User: The target is a peptidase M15C domain-containing protein from a marine sediment metagenome: MYAYGTSSSAKLLTAHHELQETFELALSWQIYDIVIIYGWRGEEIQNQAFLDGNSTKEWPDSKHNILGPDGKPLSDAVDYGPWCYVPKLGKMGIPWDDTHAFAVIGGILLAASMQLGHEATYGGDWDMDGLTTDQTLMDWGHFERMT

The starting minibinder is: SPKMILAAFALAFIAVLANAAGLEDDFDFSEVNKIAKKYTDGEDPKDFKKKMFKPFEKQYKKAVKKGKKPKRSLKKMKKYYGKMFDSLHYGLQQ

The predicted pose of the binder on its target:
């Protein structure tokens, strides 16, 4: 049975409750296992992601950087990945080359967000014309609240 | 099968939209059920995305003419349906 582990749960708790509910509902459908890579990101991690080309935003401009009124993390975005056996690794992991697996979870997340009444956007390129082209892995595994 | 999964999600999503629009008591699923069945039976999948949404669109518009005021606009619902459908369609084509 798929469940969020300690690390994924801790990261998910740093996100807006609408995102938490969406990811919990999506996993509860037991279709595909999900790992949480980032919820909230602090200044050091955010700026390193920018320098590495994994984010187009510097601190504090990312949806991952948002703080609540109490000064605690309240991310408007969650980065996720599929959790499965990866033949190239010979073990469980994130199949970074498998855009189809990311897209299945993205569709599940969109369905869950609609069921809960939460507006959200999936980071993958879904204009249908360029699904397999110049997308970065960051784009495929990014789910964010619309405000 | 990938077709069965996609059809099941599309049908379930139409039911969610009908409920969100306040149509759950009056929504006629007969046409969407027929379209989903033809698709899983191997019929041409062209326009399946549009064909599944069209009965909801028609019944939404009819309800608005009768004075119903849905919480969500048809434009927003269509956009969400499209995103969900396209993501699953691409993901299940492996």

How does it sit?

Advisor: Binder helices 1 and 4 lie against the target helix running through A103, G107 and M114, while binder R72 and K76 reach target G117 and E119. All structures here are modeled, so every effect on binding is a prediction rather than a measurement. Each step mutates the template, the best design so far.

User: What does F to Y at position 9 do?

Advisor: F9 rests on target I31 and I108. Predicted affinity falls, and no reliable pose emerges. The added hydroxyl may suit this greasy patch poorly.

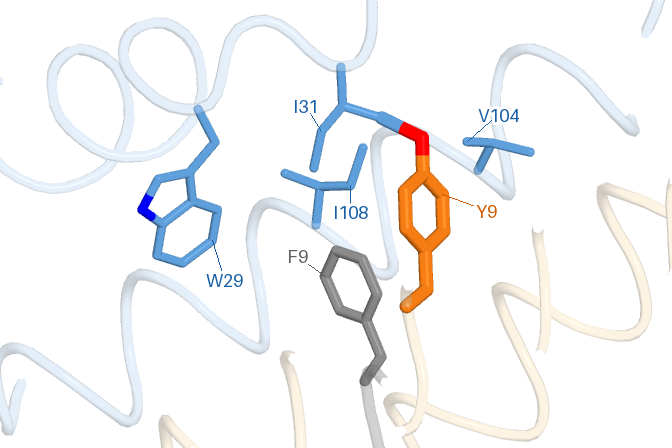
F to Y at position 9 near target I31 and I108, with the old side chain gray, the new orange and the target blue. Only one of the repeated predictions is pictured each time, with dashes for its possible hydrogen bonds; the text counts only contacts that most of the models share.

User: And V to Y at position 16?

Advisor: V16 touches target M114 and Q115. Predicted affinity is about level, so the template stays. The binder sits differently, with Y16 against target W126, perhaps because the ring fits poorly at the original site.

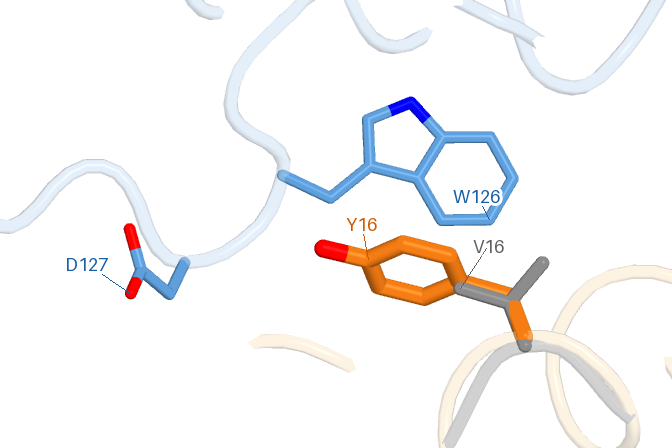
V to Y at position 16 near target W126, with the old binder laid onto the new pose.

User: What about S to V at position 87?

Advisor: S87 hydrogen-bonds to the backbone of target A103 and G107. The mutation is predicted to stabilize the complex greatly and enters the template. V87 contacts target A103, G106, G107, L110, Y122 and W126. Glycines lack side chains, probably leaving a hollow that valine fills better than polar serine.

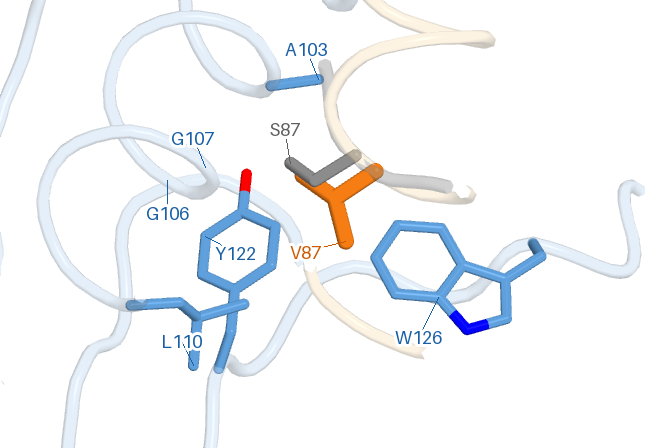
S to V at position 87 among target G106, G107, Y122 and W126.

User: K to Y at position 76?

Advisor: K76 forms a salt bridge with target E119. Predicted affinity falls sharply, with no dependable pose. Tyrosine has no positive charge to pair with the glutamate, a likely cause.

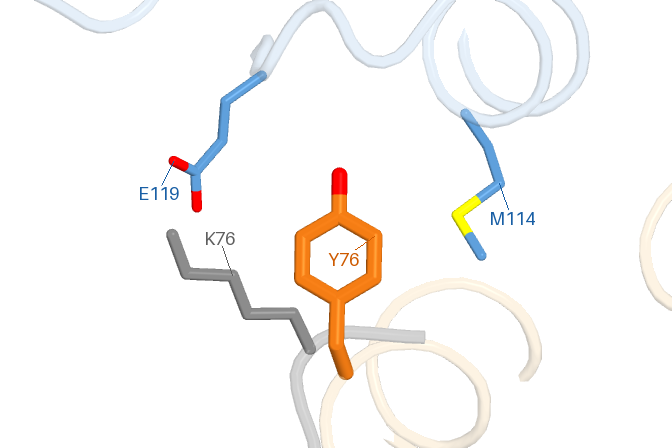
K to Y at position 76 near target M114 and E119.

User: What if Y to N at position 80 comes with Q to F at position 94?

Advisor: Y80 lies on target L110 and M114 and hydrogen-bonds to S113 and the A120 backbone; Q94 grazes target H100. The pair is predicted to destabilize the complex severely, leaving its arrangement uncertain. Losing the tyrosine ring may matter, but neither mutation is isolated.

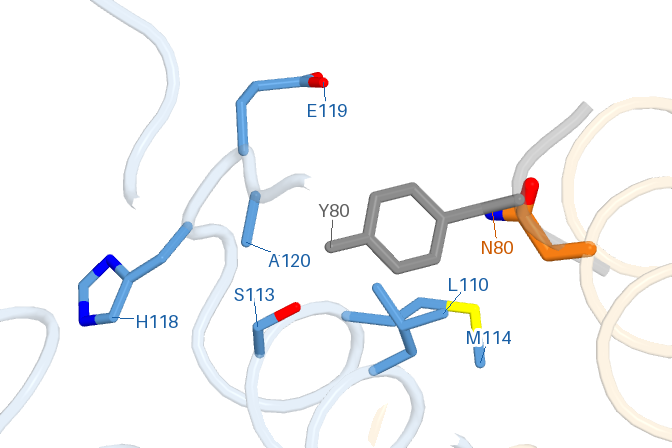
Y to N at position 80 near target L110, S113 and M114.

User: How about V to L at position 87?

Advisor: V87 occupies the hollow over target G106 and G107. Predicted affinity hardly moves, and valine stays. Leucine keeps the same neighbors except target L110, so a slightly larger aliphatic group seems tolerated.

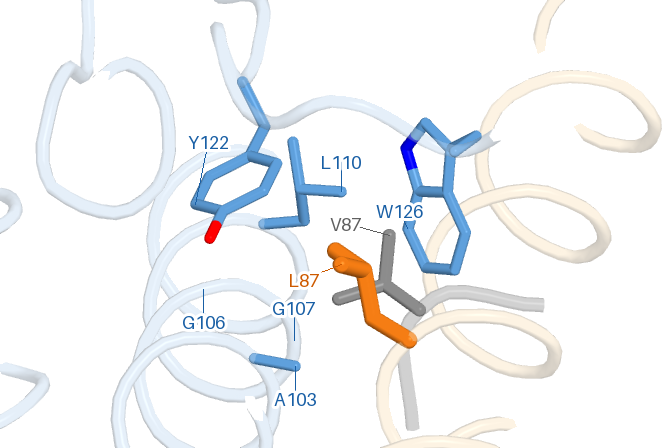
V to L at position 87 near target G107, L110 and W126.

User: And V to A at position 16 with L to I at position 88?

Advisor: V16 meets target M114 and Q115, and L88 meets target V104 and G107. Predicted affinity rises, and both mutations carry forward. A16 retains only Q115, while I88 keeps leucine's partners. Binder N19 gains a hydrogen bond to the target Q115 backbone, although binder Y80 loses its bond to target A120 and V87 loses touch with target W126. The helices may settle differently, but this step cannot divide the credit.

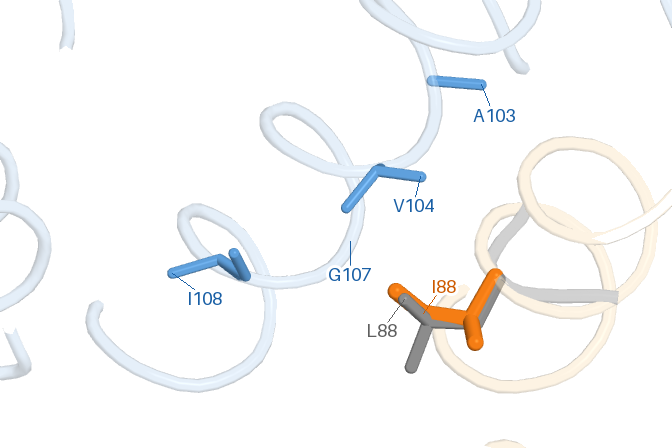
L to I at position 88 near target V104 and G107.

User: What does R to F at position 72 do?

Advisor: R72 touches target G117 and hydrogen-bonds to its backbone. This is predicted to stabilize the complex, so F72 joins the template. The ring spreads across target M114, G117 and E119, probably covering more nonpolar surface, while binder K71 takes over the backbone bond.

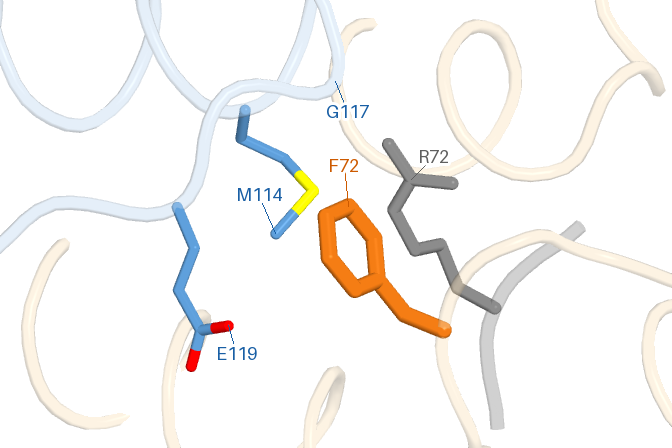
R to F at position 72 near target M114, G117 and E119.

User: And F to H at position 72?

Advisor: F72 spans target M114, G117 and E119. Predicted affinity falls steeply. H72 reaches only E119, and binder K71 loses its bond to target G117. A smaller, more polar ring apparently cannot cover this patch.

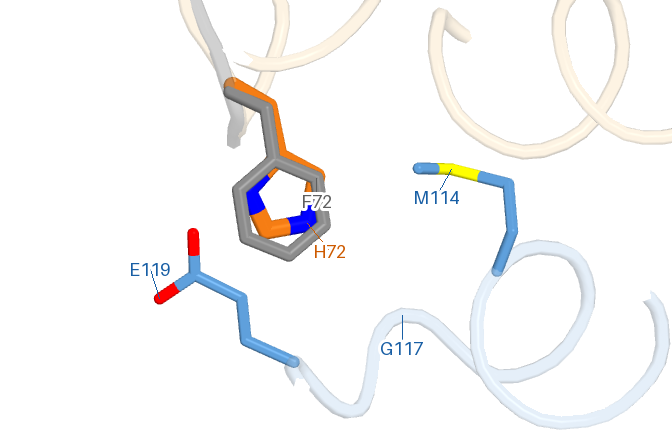
F to H at position 72 near target M114, G117 and E119.

User: V to W at position 87?

Advisor: V87 touches target A103, G106, G107, Y122 and, in this template, W126 again. Tryptophan is predicted to destabilize the complex. It reaches target L110, M128 and W140 but leaves both glycines and W126, suggesting it is too bulky for the hollow.

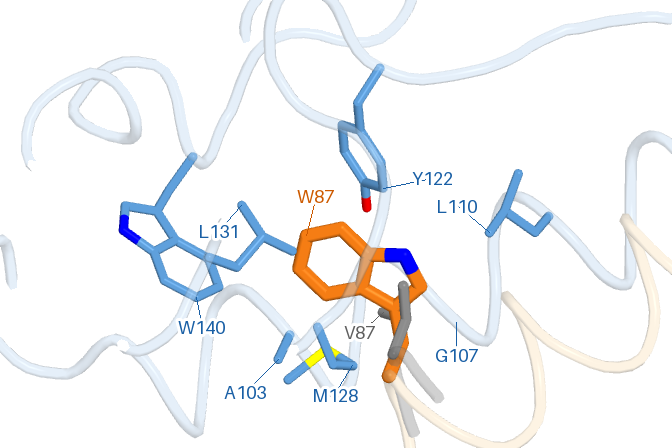
V to W at position 87 near target Y122, M128 and W140.

User: What about Y to Q at position 90?

Advisor: Y90 nestles among target T99, H100, A103, L131 and W140, hydrogen-bonding to T99 and, through its backbone, H100. Predicted affinity falls a long way, and the binder's placement becomes unreliable. Glutamine can hydrogen-bond but presumably cannot replace the broad ring.

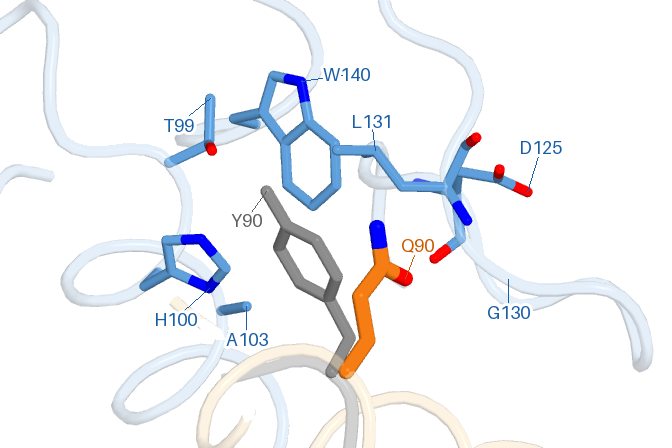
Y to Q at position 90 near target T99, L131 and W140, with the variant laid onto the earlier pose.

User: I to V at position 88?

Advisor: I88 sits on target V104 and G107. The mutation is predicted to destabilize the complex strongly, and no convincing pose results. With one carbon fewer, valine may fall short of the target surface.

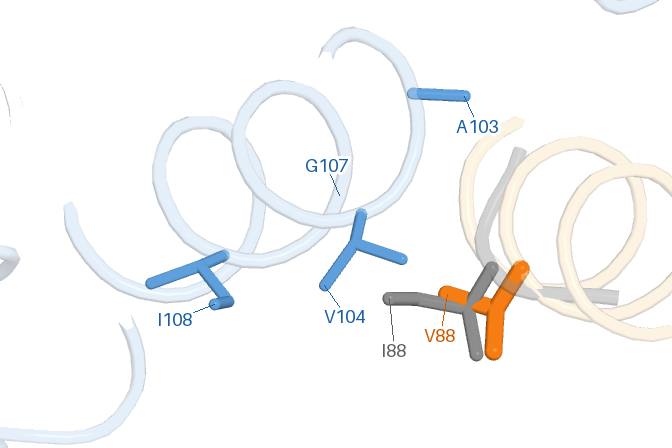
I to V at position 88 near target V104 and G107, with the variant laid onto the earlier pose.

User: And Y to L at position 80?

Advisor: Y80 covers target L110 and M114 and hydrogen-bonds to S113. Predicted affinity falls. Leucine keeps only M114, so the site appears to reward tyrosine's reach and hydroxyl beyond simple greasiness.

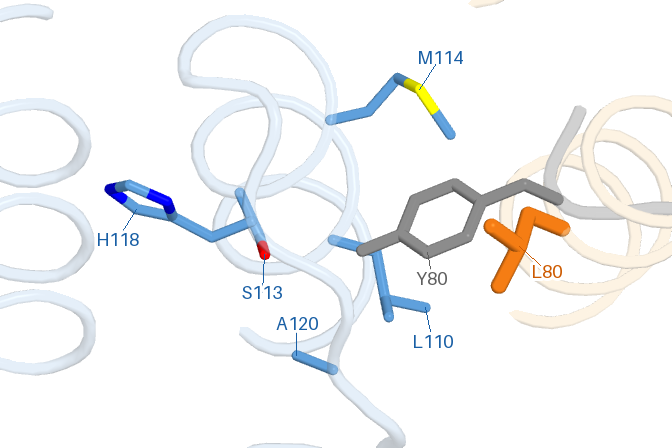
Y to L at position 80 near target L110, S113 and M114.

User: What does Y to H at position 90 do?

Advisor: Y90 fills the pocket bounded by target T99, L131 and W140. Here predicted affinity falls heavily. H90 keeps the backbone bond to target H100 and touches W126, but loses the pocket contacts. Like glutamine, it is probably too small and polar.

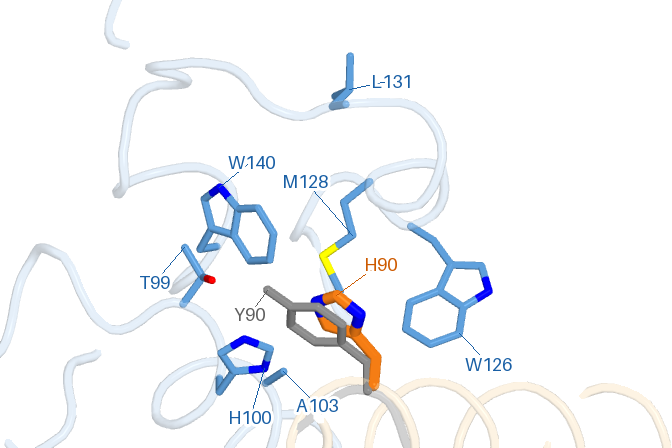
Y to H at position 90 near target H100, W126 and W140.

User: I to L at position 88?

Advisor: I88 contacts target V104 and G107. Restoring leucine is predicted to destabilize the complex. Those contacts persist, but binder N19 loses its packing on target Q115, and binder Y90 on target L131. Isoleucine thus helps in its own right, perhaps because its shape seats the helix better.

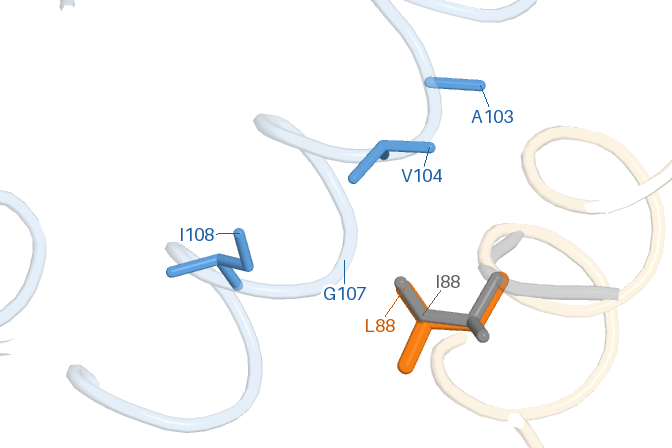
I to L at position 88 near target V104 and G107.

User: How about D to N at position 86 with V to A at position 87?

Advisor: D86 has no lasting target contact, while V87 fills the glycine hollow. With both mutations, predicted affinity falls. N86 touches target W126 and hydrogen-bonds to its backbone, but A87 retains only W126. The emptied hollow may outweigh the new bond, though the effects cannot be separated.

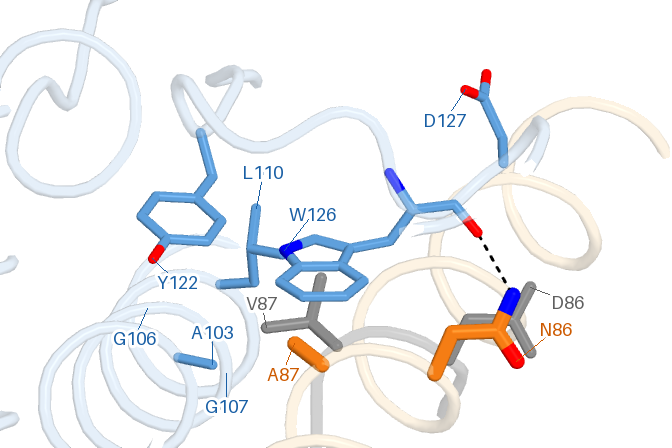
V to A at position 87 and D to N at position 86 near target G107 and W126.

User: L to F at position 17?

Advisor: L17 leans on target M114. The mutation is predicted to destabilize the complex. F17 still touches M114, while binder Y90 loses target L131, far away. These contacts offer no clear explanation.

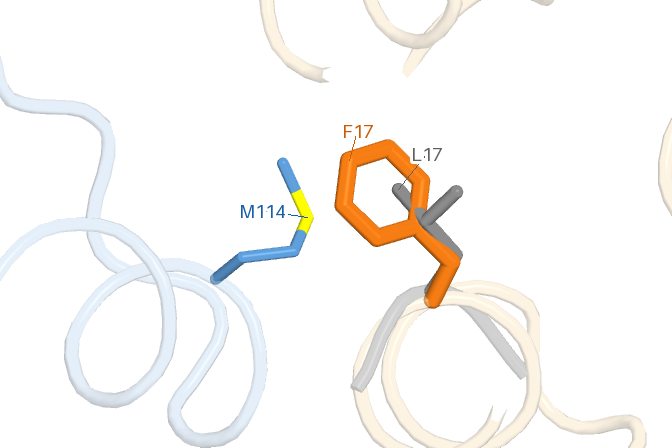
L to F at position 17 beside target M114.

User: And A to L at position 20?

Advisor: A20 also touches target M114. Predicted affinity falls dramatically. L20 keeps that contact, but binder N19, M84 and I88 lose target Q115, A111 and V104, respectively. The extra bulk may wedge the surfaces apart.

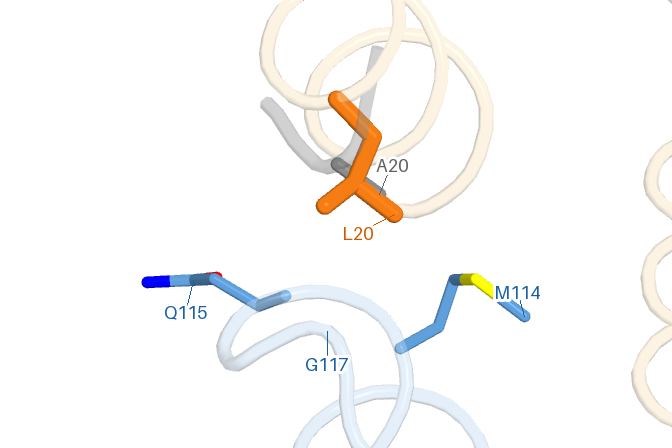
A to L at position 20 near target M114, Q115 and G117.

User: Which design is best overall?

Advisor: The template carrying A16, F72, V87 and I88, which has a confidently modeled interface and far higher predicted affinity than the start: SPKMILAAFALAFIAALANAAGLEDDFDFSEVNKIAKKYTDGEDPKDFKKKMFKPFEKQYKKAVKKGKKPKFSLKKMKKYYGKMFDVIHYGLQQ

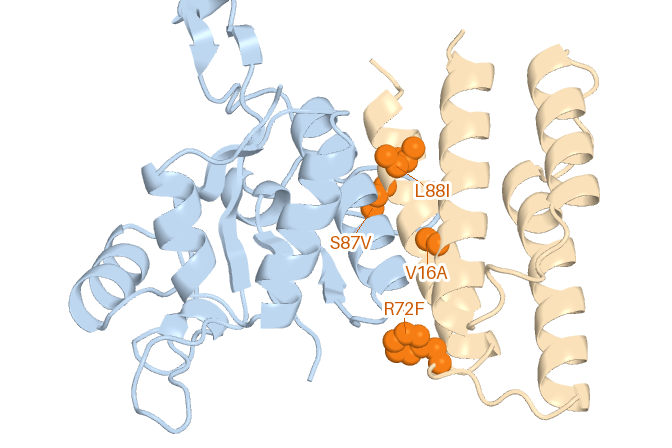
The final complex, with the target pale blue, the binder pale orange and side chains that differ from the start as orange spheres.

User: What does this target want from a binder?

Advisor: The predictions favor closely fitted nonpolar side chains along its helix: valine or leucine at binder position 87 over target G106 and G107, and isoleucine at 88 against target V104. They favor tyrosines at binder positions 80 and 90, combining packing with hydrogen bonds to target S113 and T99. Binder F9 suits target I31 and I108, F72 covers target M114 and G117, and K76 supplies a positive charge for target E119.

They disfavor extra bulk at binder positions 17 and 20, serine or tryptophan at 87, valine or leucine at 88, a hydroxyl on the ring at 9, tyrosine at 76, and smaller replacements for the rings at 72, 80 and 90.